# Designing a minibinder for a plant bHLH ACT-like domain

The target was a plant bHLH transcription factor ACT-like domain-containing protein from Myrtoideae.

Target sequence: MANNTHRIRKKLANNTHRIRKRFALRRRKLQILQILANSKSVRKSSLVSDYLTNICKLKLKLEAIRREYSNLIAVKKRCLLLLENMREPKVKVQKIGDKFEVKVECERREDGLVSILEVLEEMGLDVLQATVSCDHFFSMEALVVAQDQALEASDVAQAILKAIEKQVGEDLVT

Starting minibinder: MSIEEARRIFEEIAEVFQAQYAEFKKEGDTVIMKVELIGSDGTRPRFEIRVTDDDALEEALEAIVLLLESLRSNEEASR

Backbone model:
Amino acid sequence: MANNTHRIRKKLANNTHRIRKRFALRRRKLQILQILANSKSVRKSSLVSDYLTNICKLKLKLEAIRREYSNLIAVKKRCLLLLENMREPKVKVQKIGDKFEVKVECERREDGLVSILEVLEEMGLDVLQATVSCDHFFSMEALVVAQDQALEASDVAQAILKAIEKQVGEDLVT
Amino acid sequence: MSIEEARRIFEEIAEVFQAQYAEFKKEGDTVIMKVELIGSDGTRPRFEIRVTDDDALEEALEAIVLLLESLRSNEEASR
């Protein structure tokens, strides 16, 4: 059983507790209204009391639905913010001896992998090892070596980042 | 492209470039392509591409060709 499953269950339990507390408060208010509706001050017809009881029940249901909708909107907004943060390209290049370790994380784009490899070739970098994942998110970790060029890690990172940002601009135009 | 089409093309690429190791497999929804060469200098260039979306199969194959061609060209220039 994964740690993510446990964390999700704990978060769901907290949300359920908050919702139950709100329903408990609304139920108590409904009970008070029910008592008032059953009192002799409202009372001359049991049909009137039944209407008031049904109105209170419908109002409680409506309020529960409004609360659930508001909670879902808040969750959607948080999810959209998290997705926007994940869309920002992350390029890290570190020089290790005579080689560079390149780590790229960004939103998956058509021809994104090929574009990065073309930039590396243009800079005279040979890719010795690479692990690439193209699922919901693009992830690449590569070990590269420069051929007779004095390159800094920052130059490599900037070139890769520019290639990624150029693709994002082109996708938005279409 | 279909997964079987991509497998056939991957196997042809591995044969053309005389890969020391080549593996095309599917684990769940993920297609995994692994290639390893033996460099003339004793290095073992190694590439692994994982694709979950069939739309990316063609790009993954193109990337493997680019990587392998780059290594072949460098070895020929060193002769």

Every structure and every effect on binding described here was computed rather than measured.

## The third strand and the helix beside it

The first variant was p.Arg46Gln+p.Phe47Met+p.Ser70Tyr. In the binder's third strand, Arg46 paired its backbone with target Leu128 and Ala130, and Phe47 lay against Val127, Gln129 and Ala130. Ser70, in the binder's second helix, grazed target Asp126. Judged against the starting design, the predicted hold was far looser. No reliable pose emerged; lost aromatic packing or crowding by tyrosine could have been responsible.

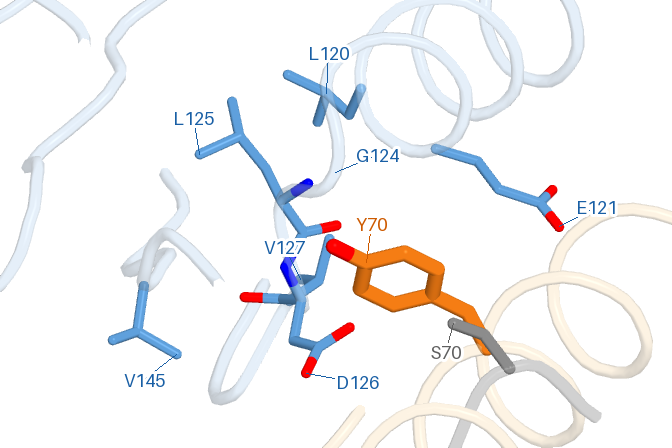
The p.Ser70Tyr change overlaid on the earlier pose near target Glu121, Asp126 and Val127, with the old side chain gray, the new one orange and target residues blue. Dashes in these pictures mark polar contacts in a single prediction; the text goes by what most predictions agree on, which may be fewer bonds.

In p.Pro45Ala+p.Arg50Lys+p.Glu62Trp, the binder's strand residue Pro45 had brushed target Leu128, Arg50 had paired with the backbone of Val132 and Cys134, and helical Glu62 had rested on Val114 near Asp111. The modelled complex bound less tightly than the starting one. In a shifted pose, Ala45 packed on Leu128 and Lys50 kept the pairing, but Trp62 hardly reached Val114. Lost packing may have outweighed relief from charge repulsion, though no change was isolated.

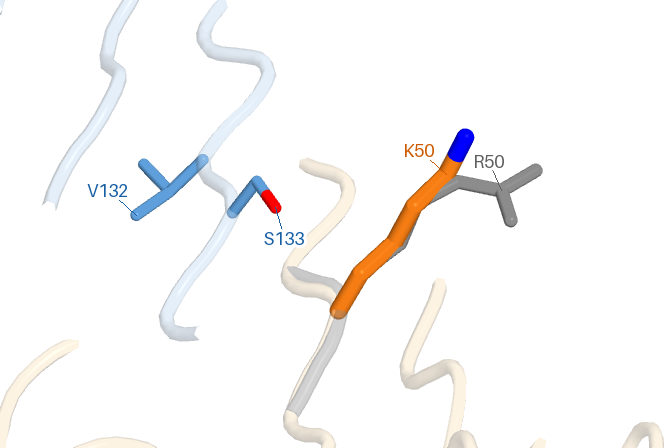
The p.Arg50Lys change beside target Val132 and Ser133, with the old binder overlaid on the new pose.

The p.Ala63Tyr change enlarged a binder helix residue that touched target Leu113. Its predicted effect was to leave binding about the same. The ring added contacts with target Val132, Cys134 and Phe138, but the binder moved, and its Thr52 lost backbone pairing with Cys134 while its Asp53 lost a salt bridge to Arg108. Gains and losses probably cancelled, and alanine stayed.

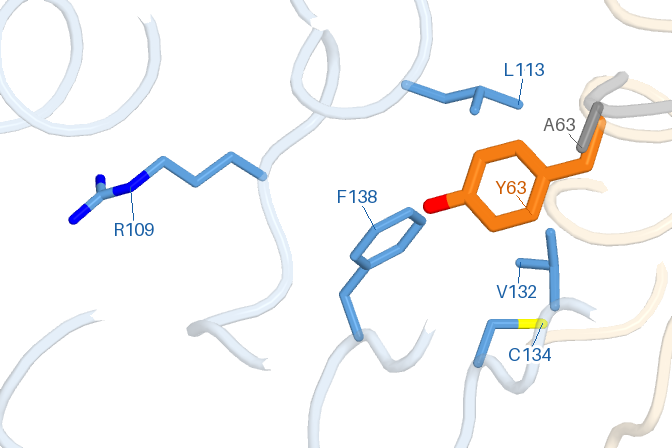
The p.Ala63Tyr change among target Leu113, Val132, Cys134 and Phe138, with the old binder overlaid on the new pose.

## The loop and the second helix

Next came p.Thr52Ser, in the loop after the binder's third strand, where threonine paired with the backbone of target Cys134 and leaned on Asp135. Predicted binding improved over the starting design. Serine kept those contacts and added a hydrogen bond to Asp135, perhaps because its hydroxyl could turn more freely without the methyl group. This became the best design so far.

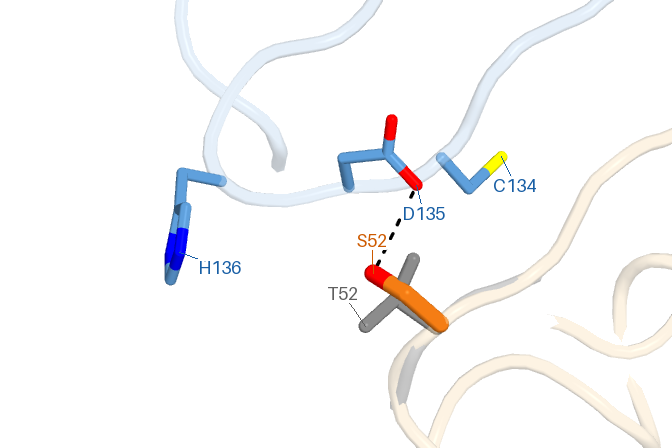
The p.Thr52Ser change beside target Cys134, Asp135 and His136.

The p.Arg46Leu+p.Glu59Leu+p.Leu66Val variant altered the binder's backbone-paired Arg46 and two helix residues. Leu66 touched target Val114, while Glu59 hydrogen-bonded to the target backbone from Asp111 to Val114, where a helix begins. Against the best design so far, the computed hold was much looser. Leu46 still paired and Val66 reached target Val114 and Leu117, but Leu59 met only Glu110 in a shifted pose. A carboxylate suits the exposed amides at the start of a helix, so its loss was a plausible contributor.

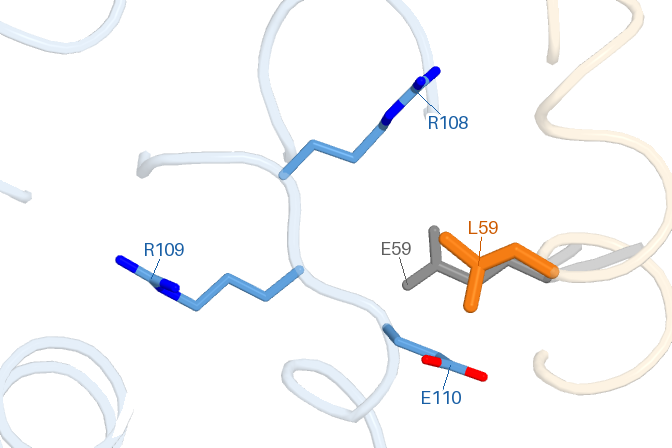
The p.Glu59Leu change near target Arg108, Arg109 and Glu110, with the old binder overlaid on the new pose.

With p.Ala56Tyr, a ring replaced a binder helix residue that only skimmed target Arg108 and Cys134. The complex was predicted to bind far less tightly than the best design so far. Tyrosine packed on Arg108, but the pose moved and binder Leu66 came off target Val114. The extra bulk may have displaced the helix.

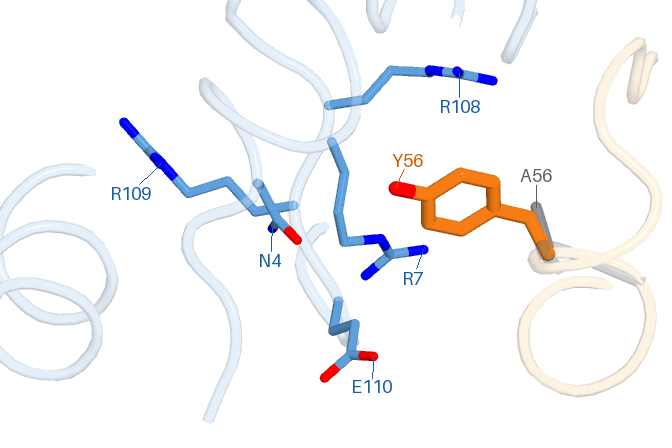
The p.Ala56Tyr change near target Arg108, Arg109 and Glu110, with the old binder overlaid on the new pose.

The p.Glu59Asp change shortened the binder side chain that capped the target helix, keeping its charge. The predicted effect was much weaker binding. Aspartate formed a salt bridge with target Arg108 in place of the backbone hydrogen bonds, and binder Ser52 lost its pairing with target Cys134. Charge alone was apparently not enough; the cap seemed to need glutamate's reach.

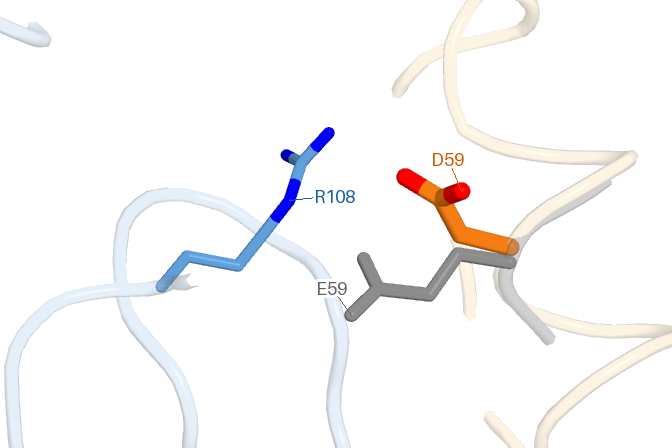
The p.Glu59Asp change beside target Arg108, with the old binder overlaid on the new pose.

In p.Glu48Asp+p.Glu59Val+p.Ala63Arg, the binder's capping Glu59 changed along with Glu48, which paired with target Ala130 and Val132, and Ala63, which faced Leu113. Modelled binding deteriorated sharply, and the binder could not be placed with confidence. Removing the cap, putting a charge against a hydrophobic patch and using a poorer strand former could each have contributed.

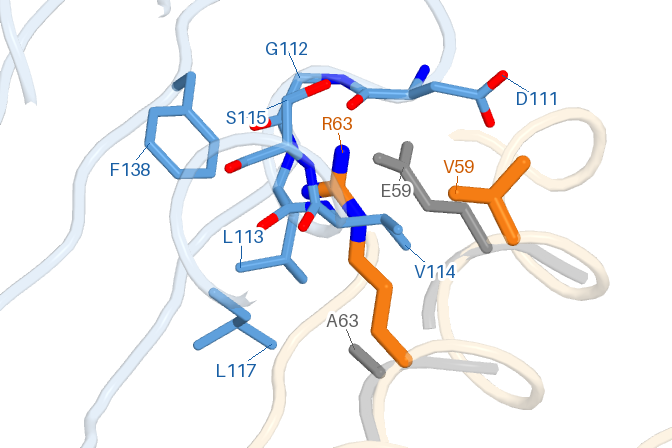
The p.Ala63Arg and p.Glu59Val changes overlaid on the earlier pose near target Asp111, Leu113, Val114 and Phe138.

## Where the binder meets both helix and strand

The p.Leu67Ile change concerned a binder helix residue spanning target Leu117, in the helix, and Val127, in the strand. The predicted hold was far looser than that of the best design so far. Isoleucine kept Leu117 but missed Val127, and binder Phe47 lost contact with target Gln129. Since the two side chains are equal in size, branching close to the backbone was the probable problem.

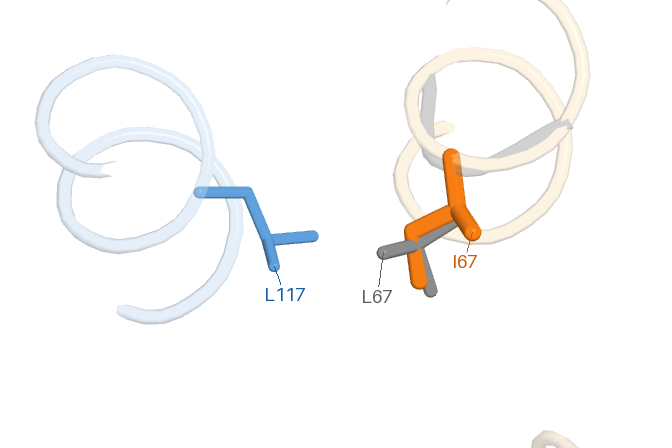
The p.Leu67Ile change beside target Leu117, with the old binder overlaid on the new pose.

The p.Asp53Ser+p.Glu59Phe+p.Leu71Arg variant replaced the binder's salt bridge partner for target Arg108, its capping glutamate, and a helix leucine at the fringe of target Val127. The modelled complex bound about as tightly as the best design so far, which was retained. Ser53 made no lasting contact and Arg71 only brushed the target strand, but in a shifted pose Phe59 settled on target Cys134 and Phe138. That packing may have compensated for the cap, so glutamate was not indispensable in this combination.

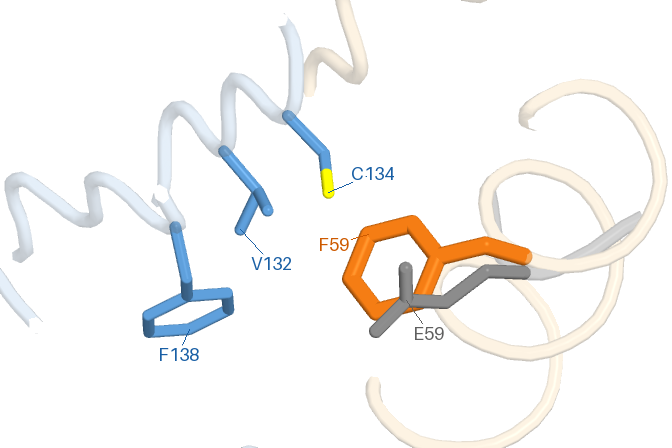
The p.Glu59Phe change among target Val132, Cys134 and Phe138, with the old binder overlaid on the new pose.

In p.Phe47Leu+p.Glu59Arg+p.Ser70Ala, the binder's Phe47 had covered target Val127 through Ala130, Glu59 had capped the helix, and Ser70 had grazed Asp126. The expected effect was much weaker binding. The binder docked differently, with Leu47 touching only target Ala130, Ala70 on Leu117 and Arg59 against the like-charged Arg108. Reduced strand packing and the charge reversal were both plausible causes.

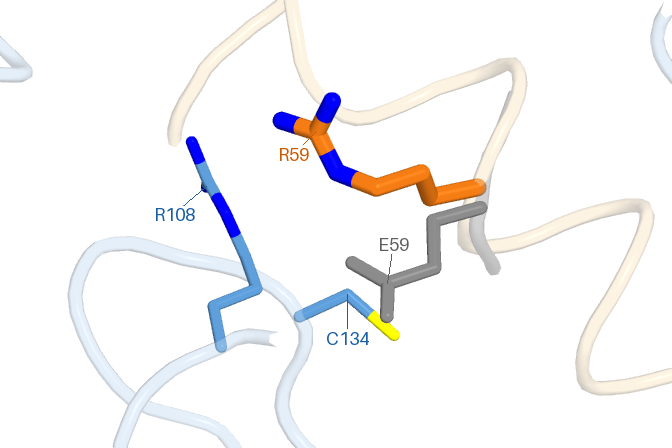
The p.Glu59Arg change near target Arg108 and Cys134, with the old binder overlaid on the new pose.

The p.Phe47Asn+p.Ile49Tyr+p.Leu67Met variant changed a hydrophobic group in the binder: Phe47 on the target strand, Ile49 on target Val132, and Leu67 between Leu117 and Val127. Computed binding fell steeply from the best design so far. There was no dependable pose to inspect, but the more polar, differently shaped side chains probably fitted this patch badly.

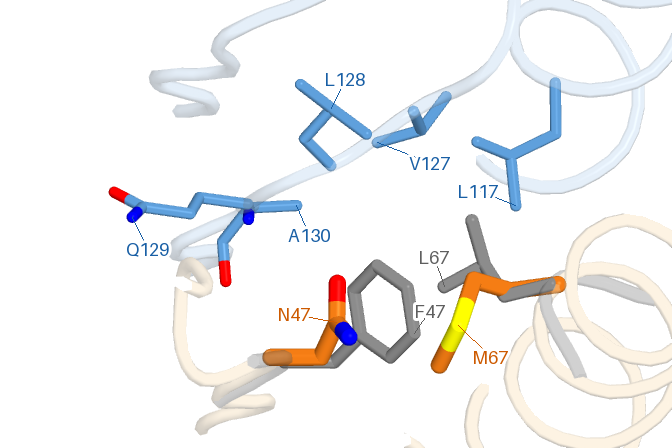
The p.Phe47Asn and p.Leu67Met changes overlaid on the earlier pose near target Leu117 and Val127 through Ala130.

## Along the target's strand and its flanking loops

The p.Asn74Thr change lay late in the binder's second helix, where asparagine hydrogen-bonded to target Asp126 and Gln147. The predicted hold was essentially unchanged. Threonine kept both partners despite a shift in pose, and binder Asp55 gained a salt bridge with target Arg108. Either small polar residue seemed adequate, and asparagine stayed.

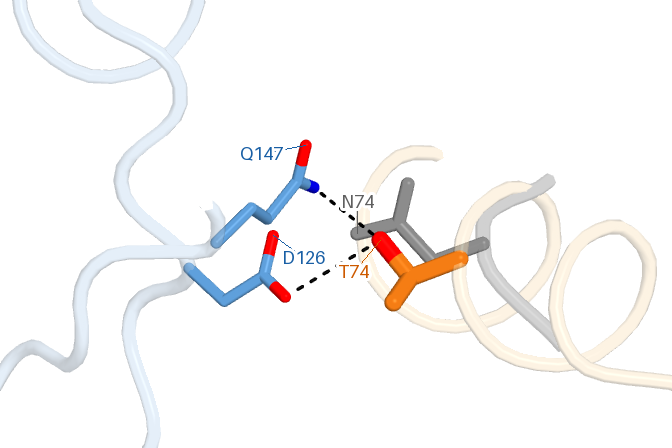
The p.Asn74Thr change beside target Asp126 and Gln147.

With p.Ser52Glu, an acid replaced the binder serine that hydrogen-bonded to target Asp135. The complex was computed to bind less tightly than the best design so far. Backbone pairing with target Cys134 survived, but the hydrogen bond to Asp135 gave way to neighbouring negative charges, which presumably repelled each other.

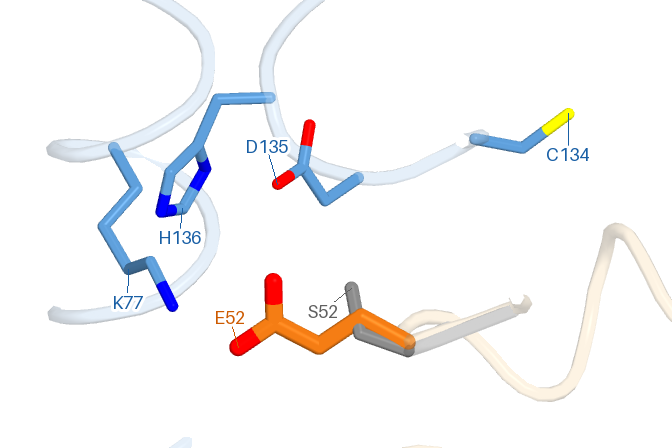
The p.Ser52Glu change near target Cys134, Asp135 and His136, with the old binder overlaid on the new pose.

The p.Arg50Ile change affected a binder strand residue whose backbone paired with target Val132 and Cys134. The predicted effect was weaker binding. Isoleucine kept the same pairing, so the contacts did not explain the loss.

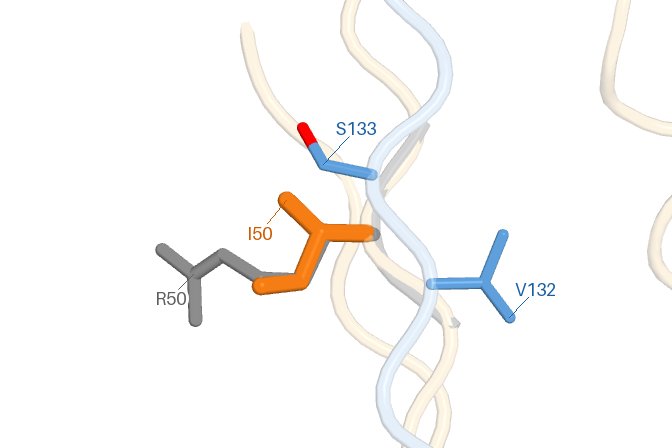
The p.Arg50Ile change beside target Val132 and Ser133.

In p.Phe47Asp, the binder's ring over target Val127 through Ala130 was replaced on its own. Predicted binding deteriorated greatly, and no trustworthy pose was found. A short, charged side chain could hardly cover that largely nonpolar surface, and burying it would be costly.

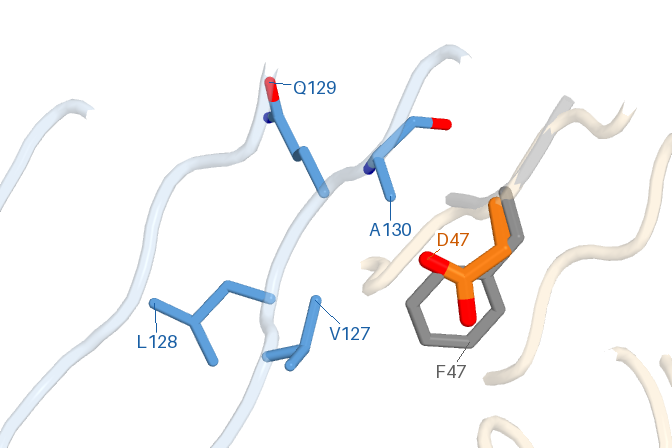
The p.Phe47Asp change overlaid on the earlier pose beside target Val127, Leu128, Gln129 and Ala130.

The p.Pro45Lys+p.Asp53Phe+p.Leu66Met variant involved the binder's Pro45, by now packed on target Leu128, its Asp53, salt-bridged to Arg108, and its Leu66, resting on Val114. Against the best design so far, the predicted hold was firmer. Lys45 kept Leu128 and added a salt bridge to target Asp126, Phe53 lay against Arg108, Asp135 and His136, and Met66 extended from Val114 to Leu117 and Glu118. Binder Asp55 took over the salt bridge to Arg108. Broader contact around an intact core probably helped, though no single change could be credited. All three were carried forward.

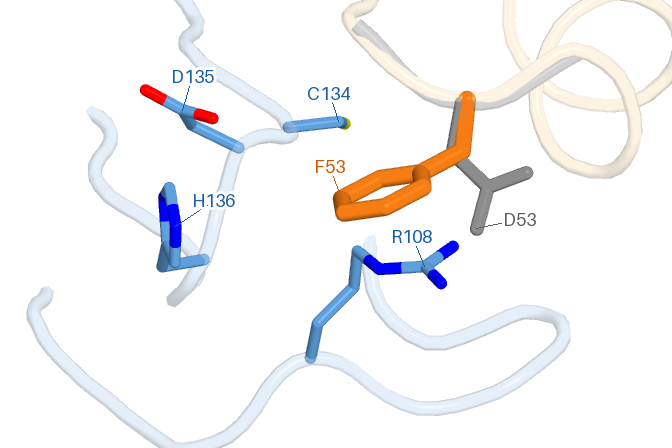
The p.Asp53Phe change among target Arg108, Cys134, Asp135 and His136, with the old binder overlaid on the new pose.

On that background came p.Lys26Val+p.Ala56Tyr+p.Glu59Asp. Lys26, in the binder's first strand, had no persistent target contact, Ala56 skimmed target Arg108, and Glu59 capped the target helix. The modelled complex bound less tightly than the best design so far. Val26 stayed clear of the target and Tyr56 packed on target Arg108 and Cys134, while Asp59 lost the backbone hydrogen bonds yet remained near the like-charged Asp111. Insufficient reach was again a possible cause.

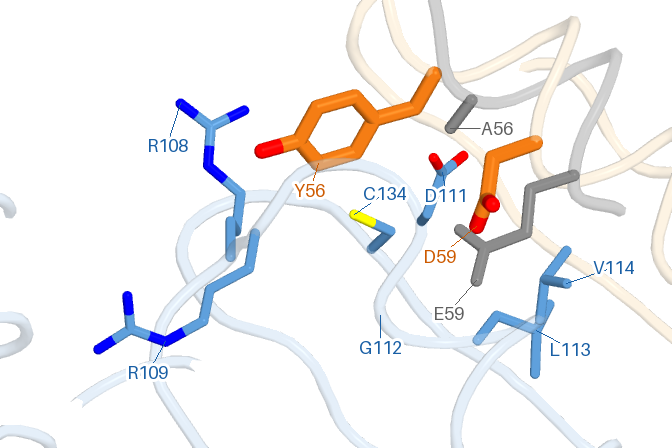
The p.Glu59Asp and p.Ala56Tyr changes near target Arg108, Asp111 through Val114, and Cys134.

## What the target wants from a binder

The best design overall was p.Pro45Lys+p.Thr52Ser+p.Asp53Phe+p.Leu66Met, with a confidently modelled interface and stronger predicted binding than the start.

Final minibinder: MSIEEARRIFEEIAEVFQAQYAEFKKEGDTVIMKVELIGSDGTRKRFEIRVSFDDALEEALEAIVMLLESLRSNEEASR

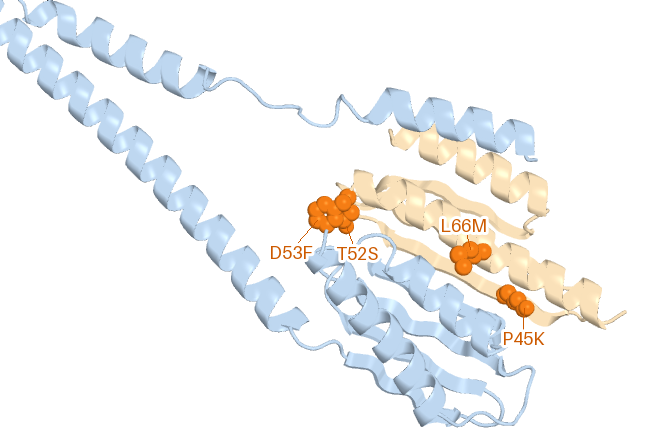
The whole final complex, with the target pale blue, the binder pale orange and the side chains that differ from the start as orange spheres.

The predictions favored a binder that extended the target's sheet, with binder positions 46, 48, 50 and 52 pairing along target Leu128 to Cys134. Beside that seam, they favored hydrophobic side chains on the binder: Phe47 over target Val127 to Ala130, Ile49 on Val132, and Leu67 spanning Leu117 and Val127. Glutamate at binder position 59 could reach and cap the target helix. Only phenylalanine, in company with other changes, held even there, using a different patch.

Around this core, the predictions favored a small hydroxyl at binder position 52 for target Asp135, and arginine over isoleucine at 50. They also favored, as a set, binder Lys45 near target Asp126, Phe53 by Arg108 and His136, and Met66 along the target helix, with binder Asp55 meeting Arg108. They argued against aspartate at binder positions 47 or 59, glutamate at 52, isoleucine at 67 and a bulky ring at 56. Extra contacts did not bring a predicted gain when the binder had to give up existing ones to make them.